Editing a minibinder against an antibiotic biosynthesis monooxygenase

A lone tyrosine is the only aromatic residue in this binding site, a stretch of largely nonpolar beta strands on an antibiotic biosynthesis monooxygenase from Caldilineaceae. All structures and binding effects here are computed rather than measured, and they may be mistaken.

Target sequence: MYASIRKGAVNSESNIAEVVRAIETGAFPILRGIAGFESAYIVRGDNDTFVAISIFADRAAAEASNQLILDWLRQNLGPMLAGPPEVMVGQVMLQA

Starting minibinder, 64 residues: MELTEERAEEFAAEFAEYLKEKGVSNVLLVAEPVEGGLVRPHAVSSEPSEEVNRAFDAIARRLQ

In the starting model, the binder's first strand pairs with the target's last strand through backbone hydrogen bonds. Its first helix covers target Met93 and Leu94, and its second strand reaches target Ile53 and Met88. Edits always refer to the binder, and each mutant is made from the best design so far.

Mutant 1 carries E9R, V27Y and E32F. In the first helix, binder Glu9 grazes target Met93. In the first strand, binder Val27 pairs its backbone with target Ala96, and binder Glu32 rests on target Met88. What do these edits do to the interaction?

Result: They are predicted to loosen it greatly, and the starting design stays. No reliable bound arrangement emerges. The new aromatic rings may crowd the pairing strand, but no edit can be singled out.

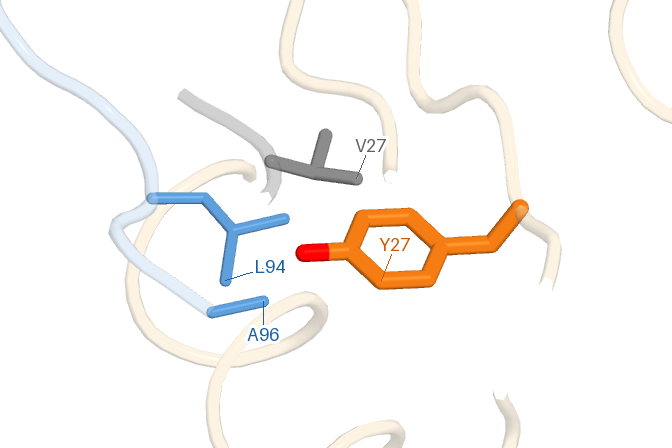
V27Y is laid onto the earlier design's pose, with the old side chain gray, the new one orange, and target Leu94 and Ala96 blue. Here and below, any dashes link polar atoms that lie close in one sampled model; the discussion ignores those that don't recur across predictions.

Mutant 2 carries S25R and N26G. Binder Ser25, in a loop, brushes target Ala96, while binder Asn26 begins the first strand and pairs with the backbone of the same alanine. Will the target be bound less tightly?

Result: No, more tightly by prediction, and both edits are carried forward. The contacts are unchanged and do not explain the gain. Glycine might ease the turn from loop into strand, although the arginine could equally be responsible.

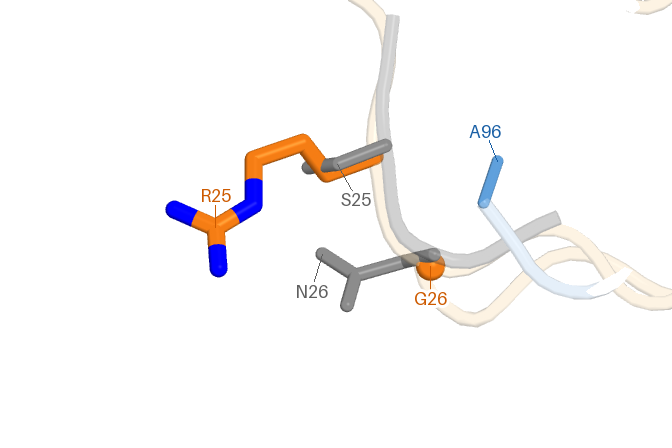
N26G and S25R are shown beside target Ala96.

Mutant 3 carries L19M and L28I. Binder Leu19, in the first helix, lightly touches target Leu94 and Ala96. Binder Leu28, in the first strand, lies against target Ile55, Val92 and Gln95. Briefly, how do these edits affect binding?

Result: They severely impair predicted binding and are dropped. Binder Met19 has no lasting contact, binder Ile28 shifts to target Tyr41 and Ile53, and binder Val30 picks up target Ala3. Isoleucine branches closer to the backbone than leucine and may fit poorly here, but the lost helix contact may also matter.

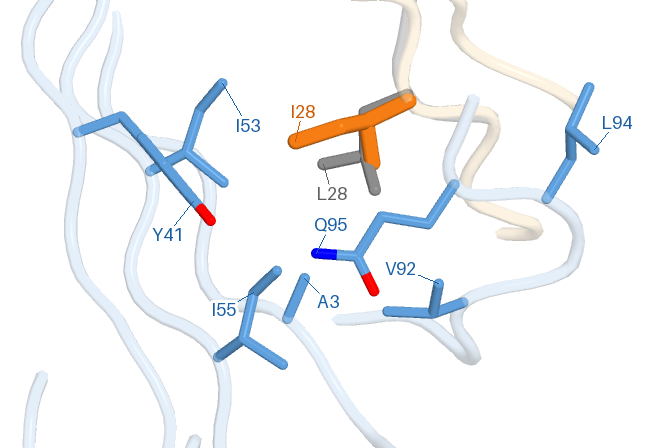
L28I is shown among target Ala3, Tyr41, Ile53, Ile55, Val92, Leu94 and Gln95.

Mutant 4 carries A8Y and L28M. Binder Ala8, in the first helix, just reaches target Met93, and binder Leu28 sits against target Ile55, Val92 and Gln95. If we introduce these edits, should we expect the binder to improve?

Result: No, expect a steep decline, so neither is kept. The binder cannot be placed with confidence. Tyrosine may be too large for the alanine's space, or flexible methionine may seat the strand poorly.

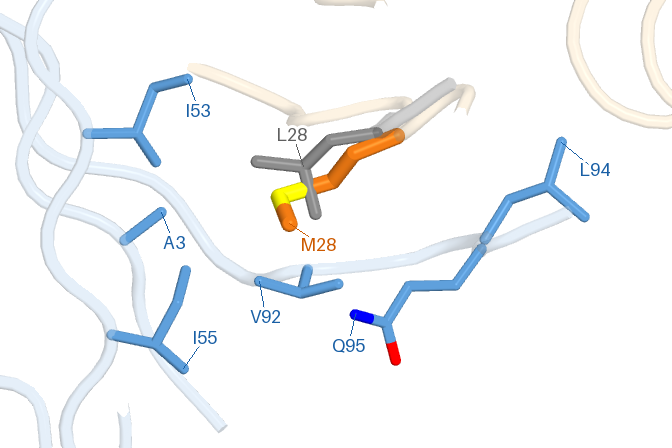
L28M is shown with target Ala3, Ile53, Ile55, Val92, Leu94 and Gln95.

Mutant 5 carries L28Q alone, putting a polar amide where the binder's leucine meets target Ile55, Val92 and Gln95. How does binding shift, if at all?

Result: Predicted binding shifts upward, and L28Q joins the best design so far. Binder Gln28 hydrogen bonds to target Tyr41 and lies against it, along with target Ile53, Ile55 and Gln95. Binder Val44 gains packing and a backbone hydrogen bond with that tyrosine, while binder Val30 trades target Met88 for Ala3. Glutamine probably suits this spot because its carbon stem can lie on the isoleucines while its tip offers the tyrosine a polar partner.

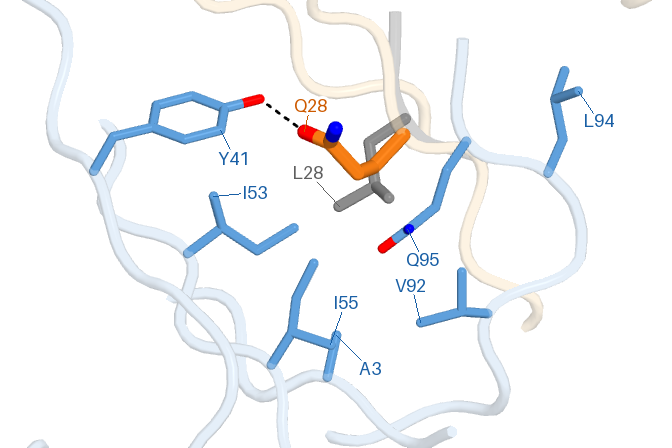
L28Q is shown among target Ala3, Tyr41, Ile53, Ile55, Val92, Leu94 and Gln95.

Mutant 6 carries G26N and Q28L, both returns to starting residues. Binder Gly26 pairs with target Ala96, and binder Gln28 bonds to target Tyr41. What does this do to the interaction?

Result: It loosens the modelled interaction, and the reversions are discarded. Binder Asn26 keeps the backbone pairing, but binder Leu28 settles on target Val92 and Gln95, and the hydrogen bonds from binder positions 28 and 44 to target Tyr41 disappear. This supports a role for the tyrosine, although packing also shifts at binder Leu19, Val30 and Val44.

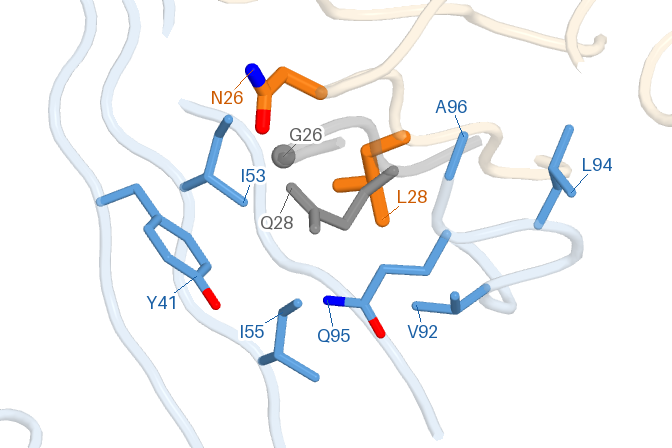
Q28L and G26N are shown with target Tyr41, Ile53, Ile55, Val92, Leu94, Gln95 and Ala96.

Mutant 7 carries V30P and E32R in the first strand. Binder Val30 nestles against target Ala3, Ile5 and Gly90, and binder Glu32 against target Met88. Will the target be bound less tightly?

Result: Yes, far less tightly by prediction, and the edits are dropped. No dependable complex is found. Proline is the likelier cause, since it lacks a backbone NH and distorts strands, but its effect is not separated from the arginine's.

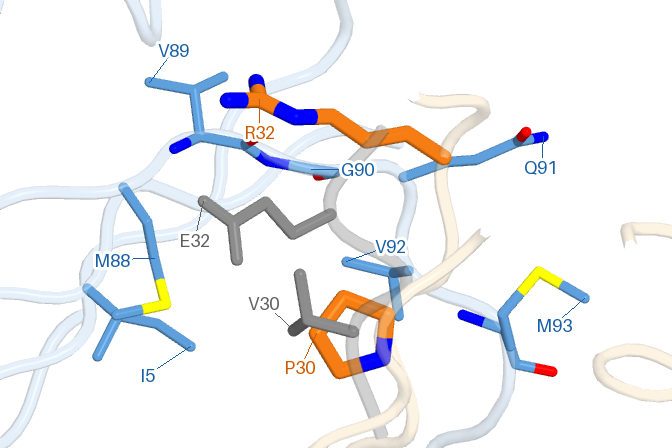
V30P and E32R are laid onto the earlier design's pose, near target Ile5 and Met88 through Met93.

Mutant 8 carries S45L. Binder Ser45, in the second strand, skims target Tyr41 and Val43. In brief, what is the effect on binding?

Result: Essentially none is predicted, and serine stays. Binder Leu45 only brushes target Val43, so the added nonpolar surface probably finds little to cover.

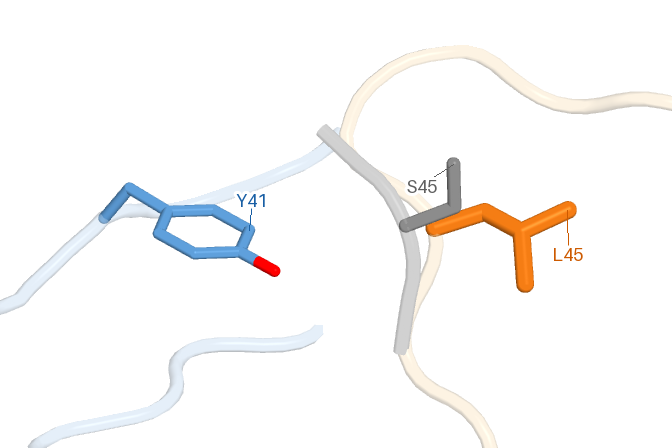
S45L is shown beside target Tyr41.

Mutant 9 carries Q28L, A31M and E32Q in the first strand. Binder Gln28 bonds to target Tyr41, binder Ala31 pairs with target Gln91 and touches target Met93, and binder Glu32 rests on target Met88. Should we expect improvement?

Result: No, expect a decline, and none of these is kept. Binder Met31 and Gln32 retain their predecessors' contacts, whereas binder Leu28 again gives up the tyrosine for target Val92 and Gln95. The helix also loses packing, from binder Phe15 to target Leu94 and from binder Leu19 to target Ala96. The resemblance to mutant 6 suggests Q28L as the cause without proving it.

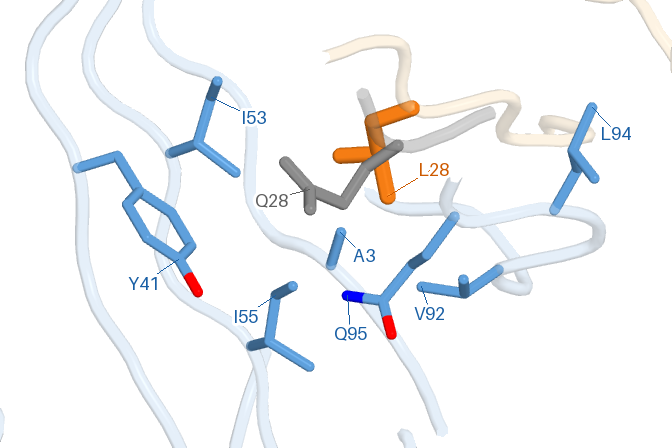
Q28L is shown among target Ala3, Tyr41, Ile53, Ile55, Val92, Leu94 and Gln95.

Mutant 10 carries E9R, E32I and S45Q. Binder Glu9 grazes target Met93, binder Glu32 lies on target Met88, and binder Ser45 skims target Tyr41 and Val43. Which way does binding shift, if at all?

Result: It shifts upward in the prediction, and all three edits are carried forward. Each new residue keeps the old one's contacts, so the cause is uncertain. Isoleucine favors strands and is plausibly a better neighbor for methionine than charged glutamate is. E9R is evidently tolerated here, which casts suspicion on the aromatic edits in mutant 1.

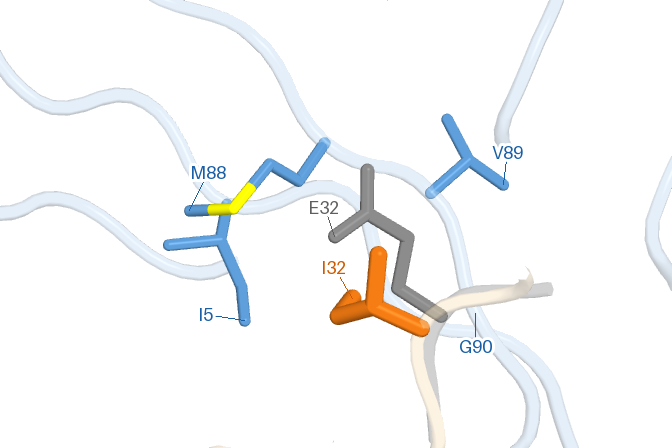
E32I is shown with target Ile5, Met88, Val89 and Gly90.

Mutant 11 carries P48H. Binder Pro48 lies in a loop and has no persistent contact with the target. What does the edit do to the interaction?

Result: It is predicted to loosen it, so proline stays. The histidine makes no lasting contact either, yet binder Gln28 loses its hydrogen bond to target Tyr41. The rigid proline may support the interface indirectly by holding the loop in shape.

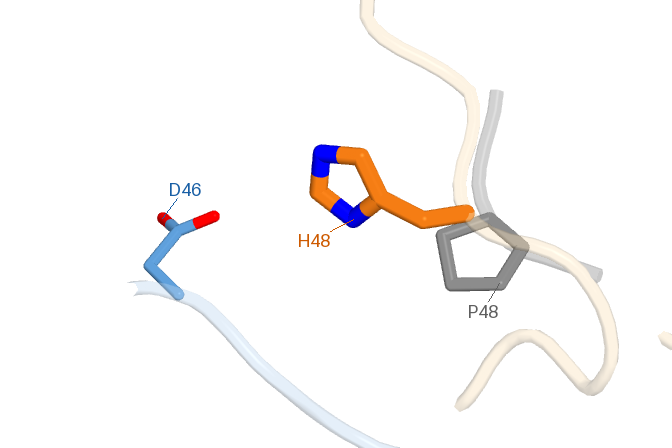
P48H is shown with target Asp46.

Mutant 12 carries A12T, P33Q and V44A. Binder Ala12, in the first helix, touches target Met93, and binder Pro33, in the first strand, brushes target Val89 and Gly90. Binder Val44, in the second strand, lies on target Ile5, Tyr41 and Ile53. Will the target be held less tightly?

Result: Yes, much less tightly according to the model, and the edits are discarded. There is no trustworthy complex to inspect. Alanine at binder position 44 could leave a hollow in the interface, though either other edit may contribute.

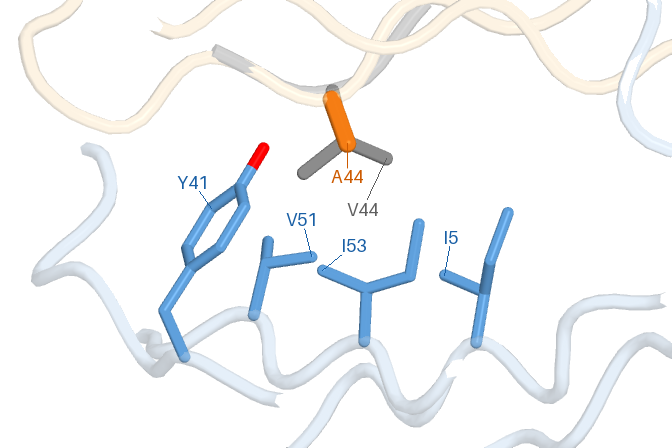
V44A is laid onto the earlier design's pose, with target Ile5, Tyr41, Val51 and Ile53.

Mutant 13 carries V24F. Binder Val24, in the loop before the first strand, makes glancing contact with target Ala96. Briefly, what does V24F mean for binding?

Result: No meaningful effect is predicted, and valine stays. The ring also only grazes target Ala96, probably because it sits at the rim of the interface. Binder Ser46 gains a backbone hydrogen bond to target Tyr41 without evident benefit.

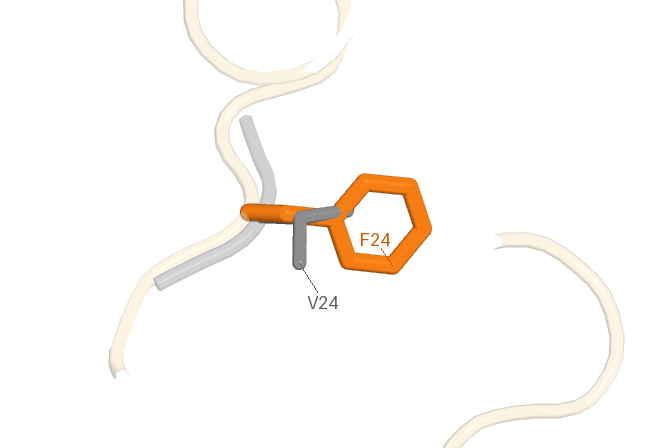
V24F is shown with no target residue close enough to be drawn.

Mutant 14 carries P33Y and Q45M. Binder Pro33 lightly touches target Val89 and Gly90, as binder Gln45 does target Tyr41 and Val43. If we make these edits, should the binder improve?

Result: No, expect a large decline, and both are dropped. The model finds no convincing placement. Binder position 45 has tolerated serine, leucine and glutamine, so suspicion falls on replacing the proline, as also happens in mutant 12. Neither mutant isolates that change.

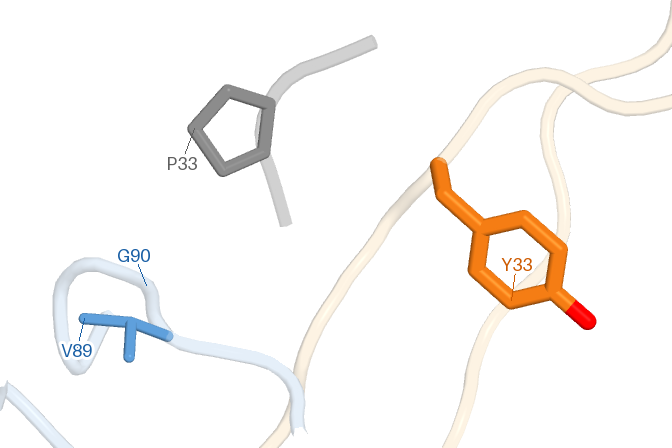
P33Y is laid onto the earlier design's pose, beside target Val89 and Gly90.

Mutant 15 carries Y18W and S46P. Binder Tyr18, in the first helix, has no regular target contact, while binder Ser46, just past the second strand, leans on target Tyr41. Can you tell how binding shifts, if at all?

Result: Computed binding shifts sharply downward, and neither edit is kept. Binder Pro46 still touches the tyrosine and binder Trp18 makes no lasting contact, so the contacts offer no explanation. Proline may strain the loop, or tryptophan may disturb the binder's fold.

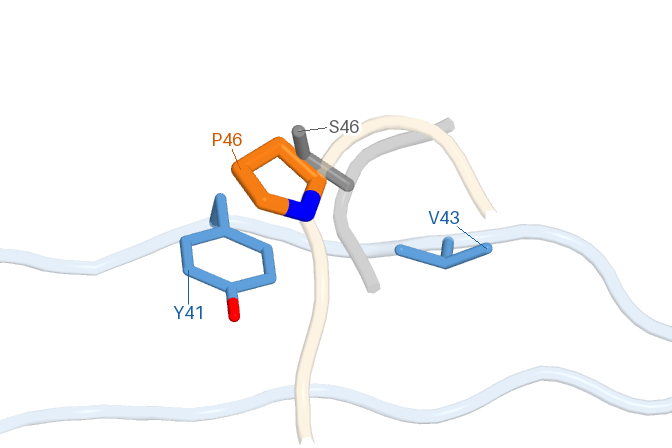
S46P is shown with target Tyr41 and Val43.

Mutant 16 carries V44L. Binder Val44 sits against target Ile5, Tyr41 and Ile53, with a backbone hydrogen bond to the tyrosine. What does this edit do to the interaction?

Result: It greatly loosens the predicted interaction, leaving no reliable bound structure, and valine stays. Both residues are nonpolar, so shape is the likely issue. Together with the alanine in mutant 12, this suggests a space closely fitted to valine.

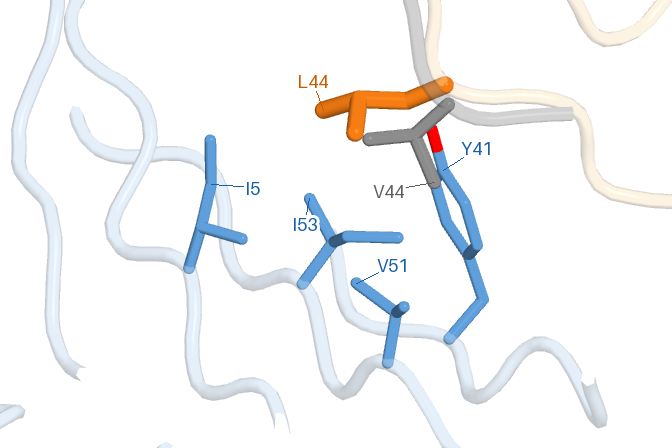
V44L is shown among target Ile5, Tyr41, Val51 and Ile53.

Mutant 17 carries L19A. In the best design so far, binder Leu19 reaches from the first helix to rest on target Ala96. Will the target be bound less tightly?

Result: Yes, less tightly by prediction, so leucine stays. Binder Ala19 scarcely reaches target Ala96. Methionine also loses contact in mutant 3, suggesting that leucine's shape matters as well as its length.

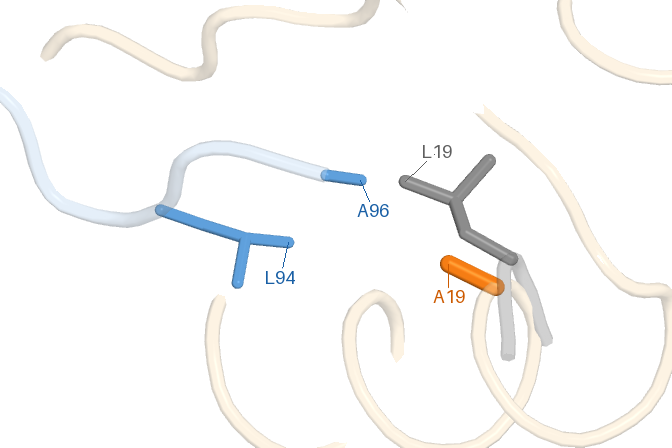
L19A is shown beside target Leu94 and Ala96.

Mutant 18 carries G26W and Q28P. Binder Gly26 pairs with target Ala96, while binder Gln28 bonds to target Tyr41 and touches target Ile53, Ile55 and Gln95. In short, what happens to binding?

Result: It is predicted to be badly impaired, and the edits are discarded. The binder's position becomes uncertain. Proline removes the side-chain amide and probably bends the pairing strand, and tryptophan may not fit where glycine does.

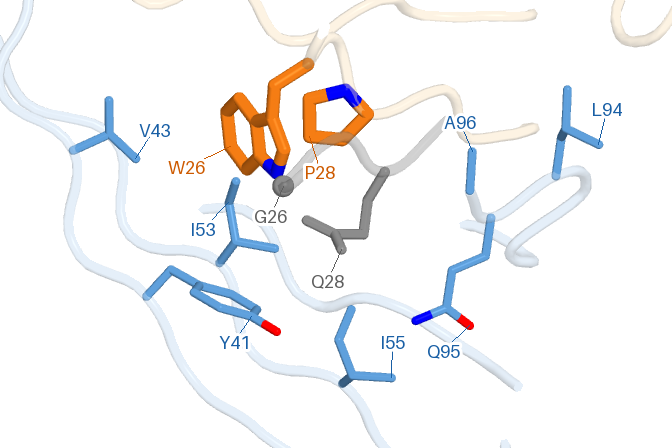
Q28P and G26W are shown with target Tyr41, Val43, Ile53, Ile55, Leu94, Gln95 and Ala96.

Mutant 19 carries L29R. Binder Leu29, midway along the first strand, meets target Met93 and Leu94 through both backbone hydrogen bonds and packing. Should we expect the binder to improve?

Result: No, expect a severe decline, and leucine stays. No credible complex is obtained. Arginine would probably bring a charge into a nonpolar patch at the center of the strand pairing.

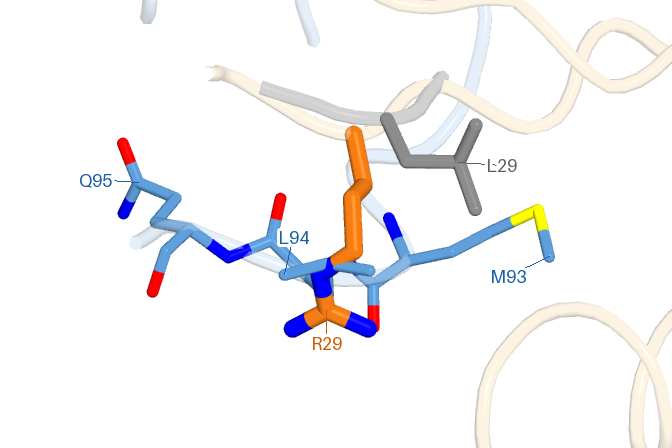
L29R is laid onto the earlier design's pose, with target Met93, Leu94 and Gln95.

The best design overall is mutant 10, which is predicted to be far better than the start. It carries E9R, S25R, N26G, L28Q, E32I and S45Q.

Final sequence: MELTEERAREFAAEFAEYLKEKGVRGVQLVAIPVEGGLVRPHAVQSEPSEEVNRAFDAIARRLQ

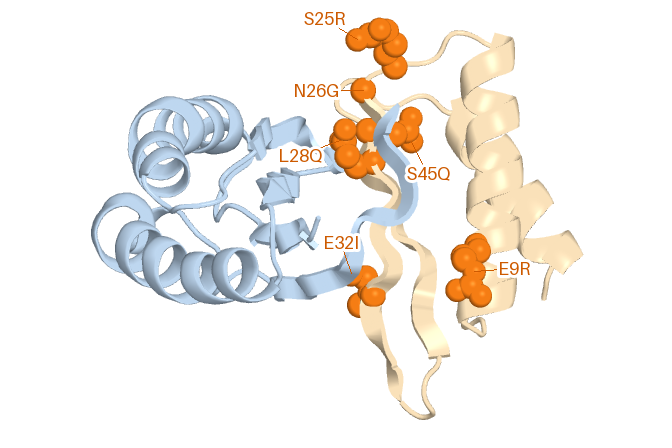
The final complex is shown with the target pale blue, the binder pale orange, and the side chains that differ from the start as orange spheres.

The predictions favor a binder that extends the target's sheet, with the backbones of binder Gly26, Val27, Leu29 and Ala31 paired along target Gln91 to Ala96. Nonpolar side chains surround this pairing. Binder Leu29 covers target Met93 and Leu94, binder Val30 meets target Ala3, Ile5 and Gly90, and binder Ile32 lies on target Met88. From the helix, small binder Ala8 and Ala12 face target Met93, while the larger binder Phe15 and Leu19 reach target Leu94 and Ala96.

They also favor engaging target Tyr41, with a hydrogen-bonding glutamine at binder position 28, a compact valine at 44 and a serine alongside at 46. L28Q is the only gain traced to a single edit. Binder His42 adds a hydrogen bond to target Lys7 in the final model, though no edit tests it.

The predictions argue against arginine at binder position 29, leucine at 44, alanine at 19 and histidine in place of the proline at 48. Less certainly, because the edits come in combinations, they discourage new prolines in or beside the binder's strands and the loss of its Pro33. Extra nonpolar bulk alone at binder positions 24 or 45, on the rim, brings no predicted gain.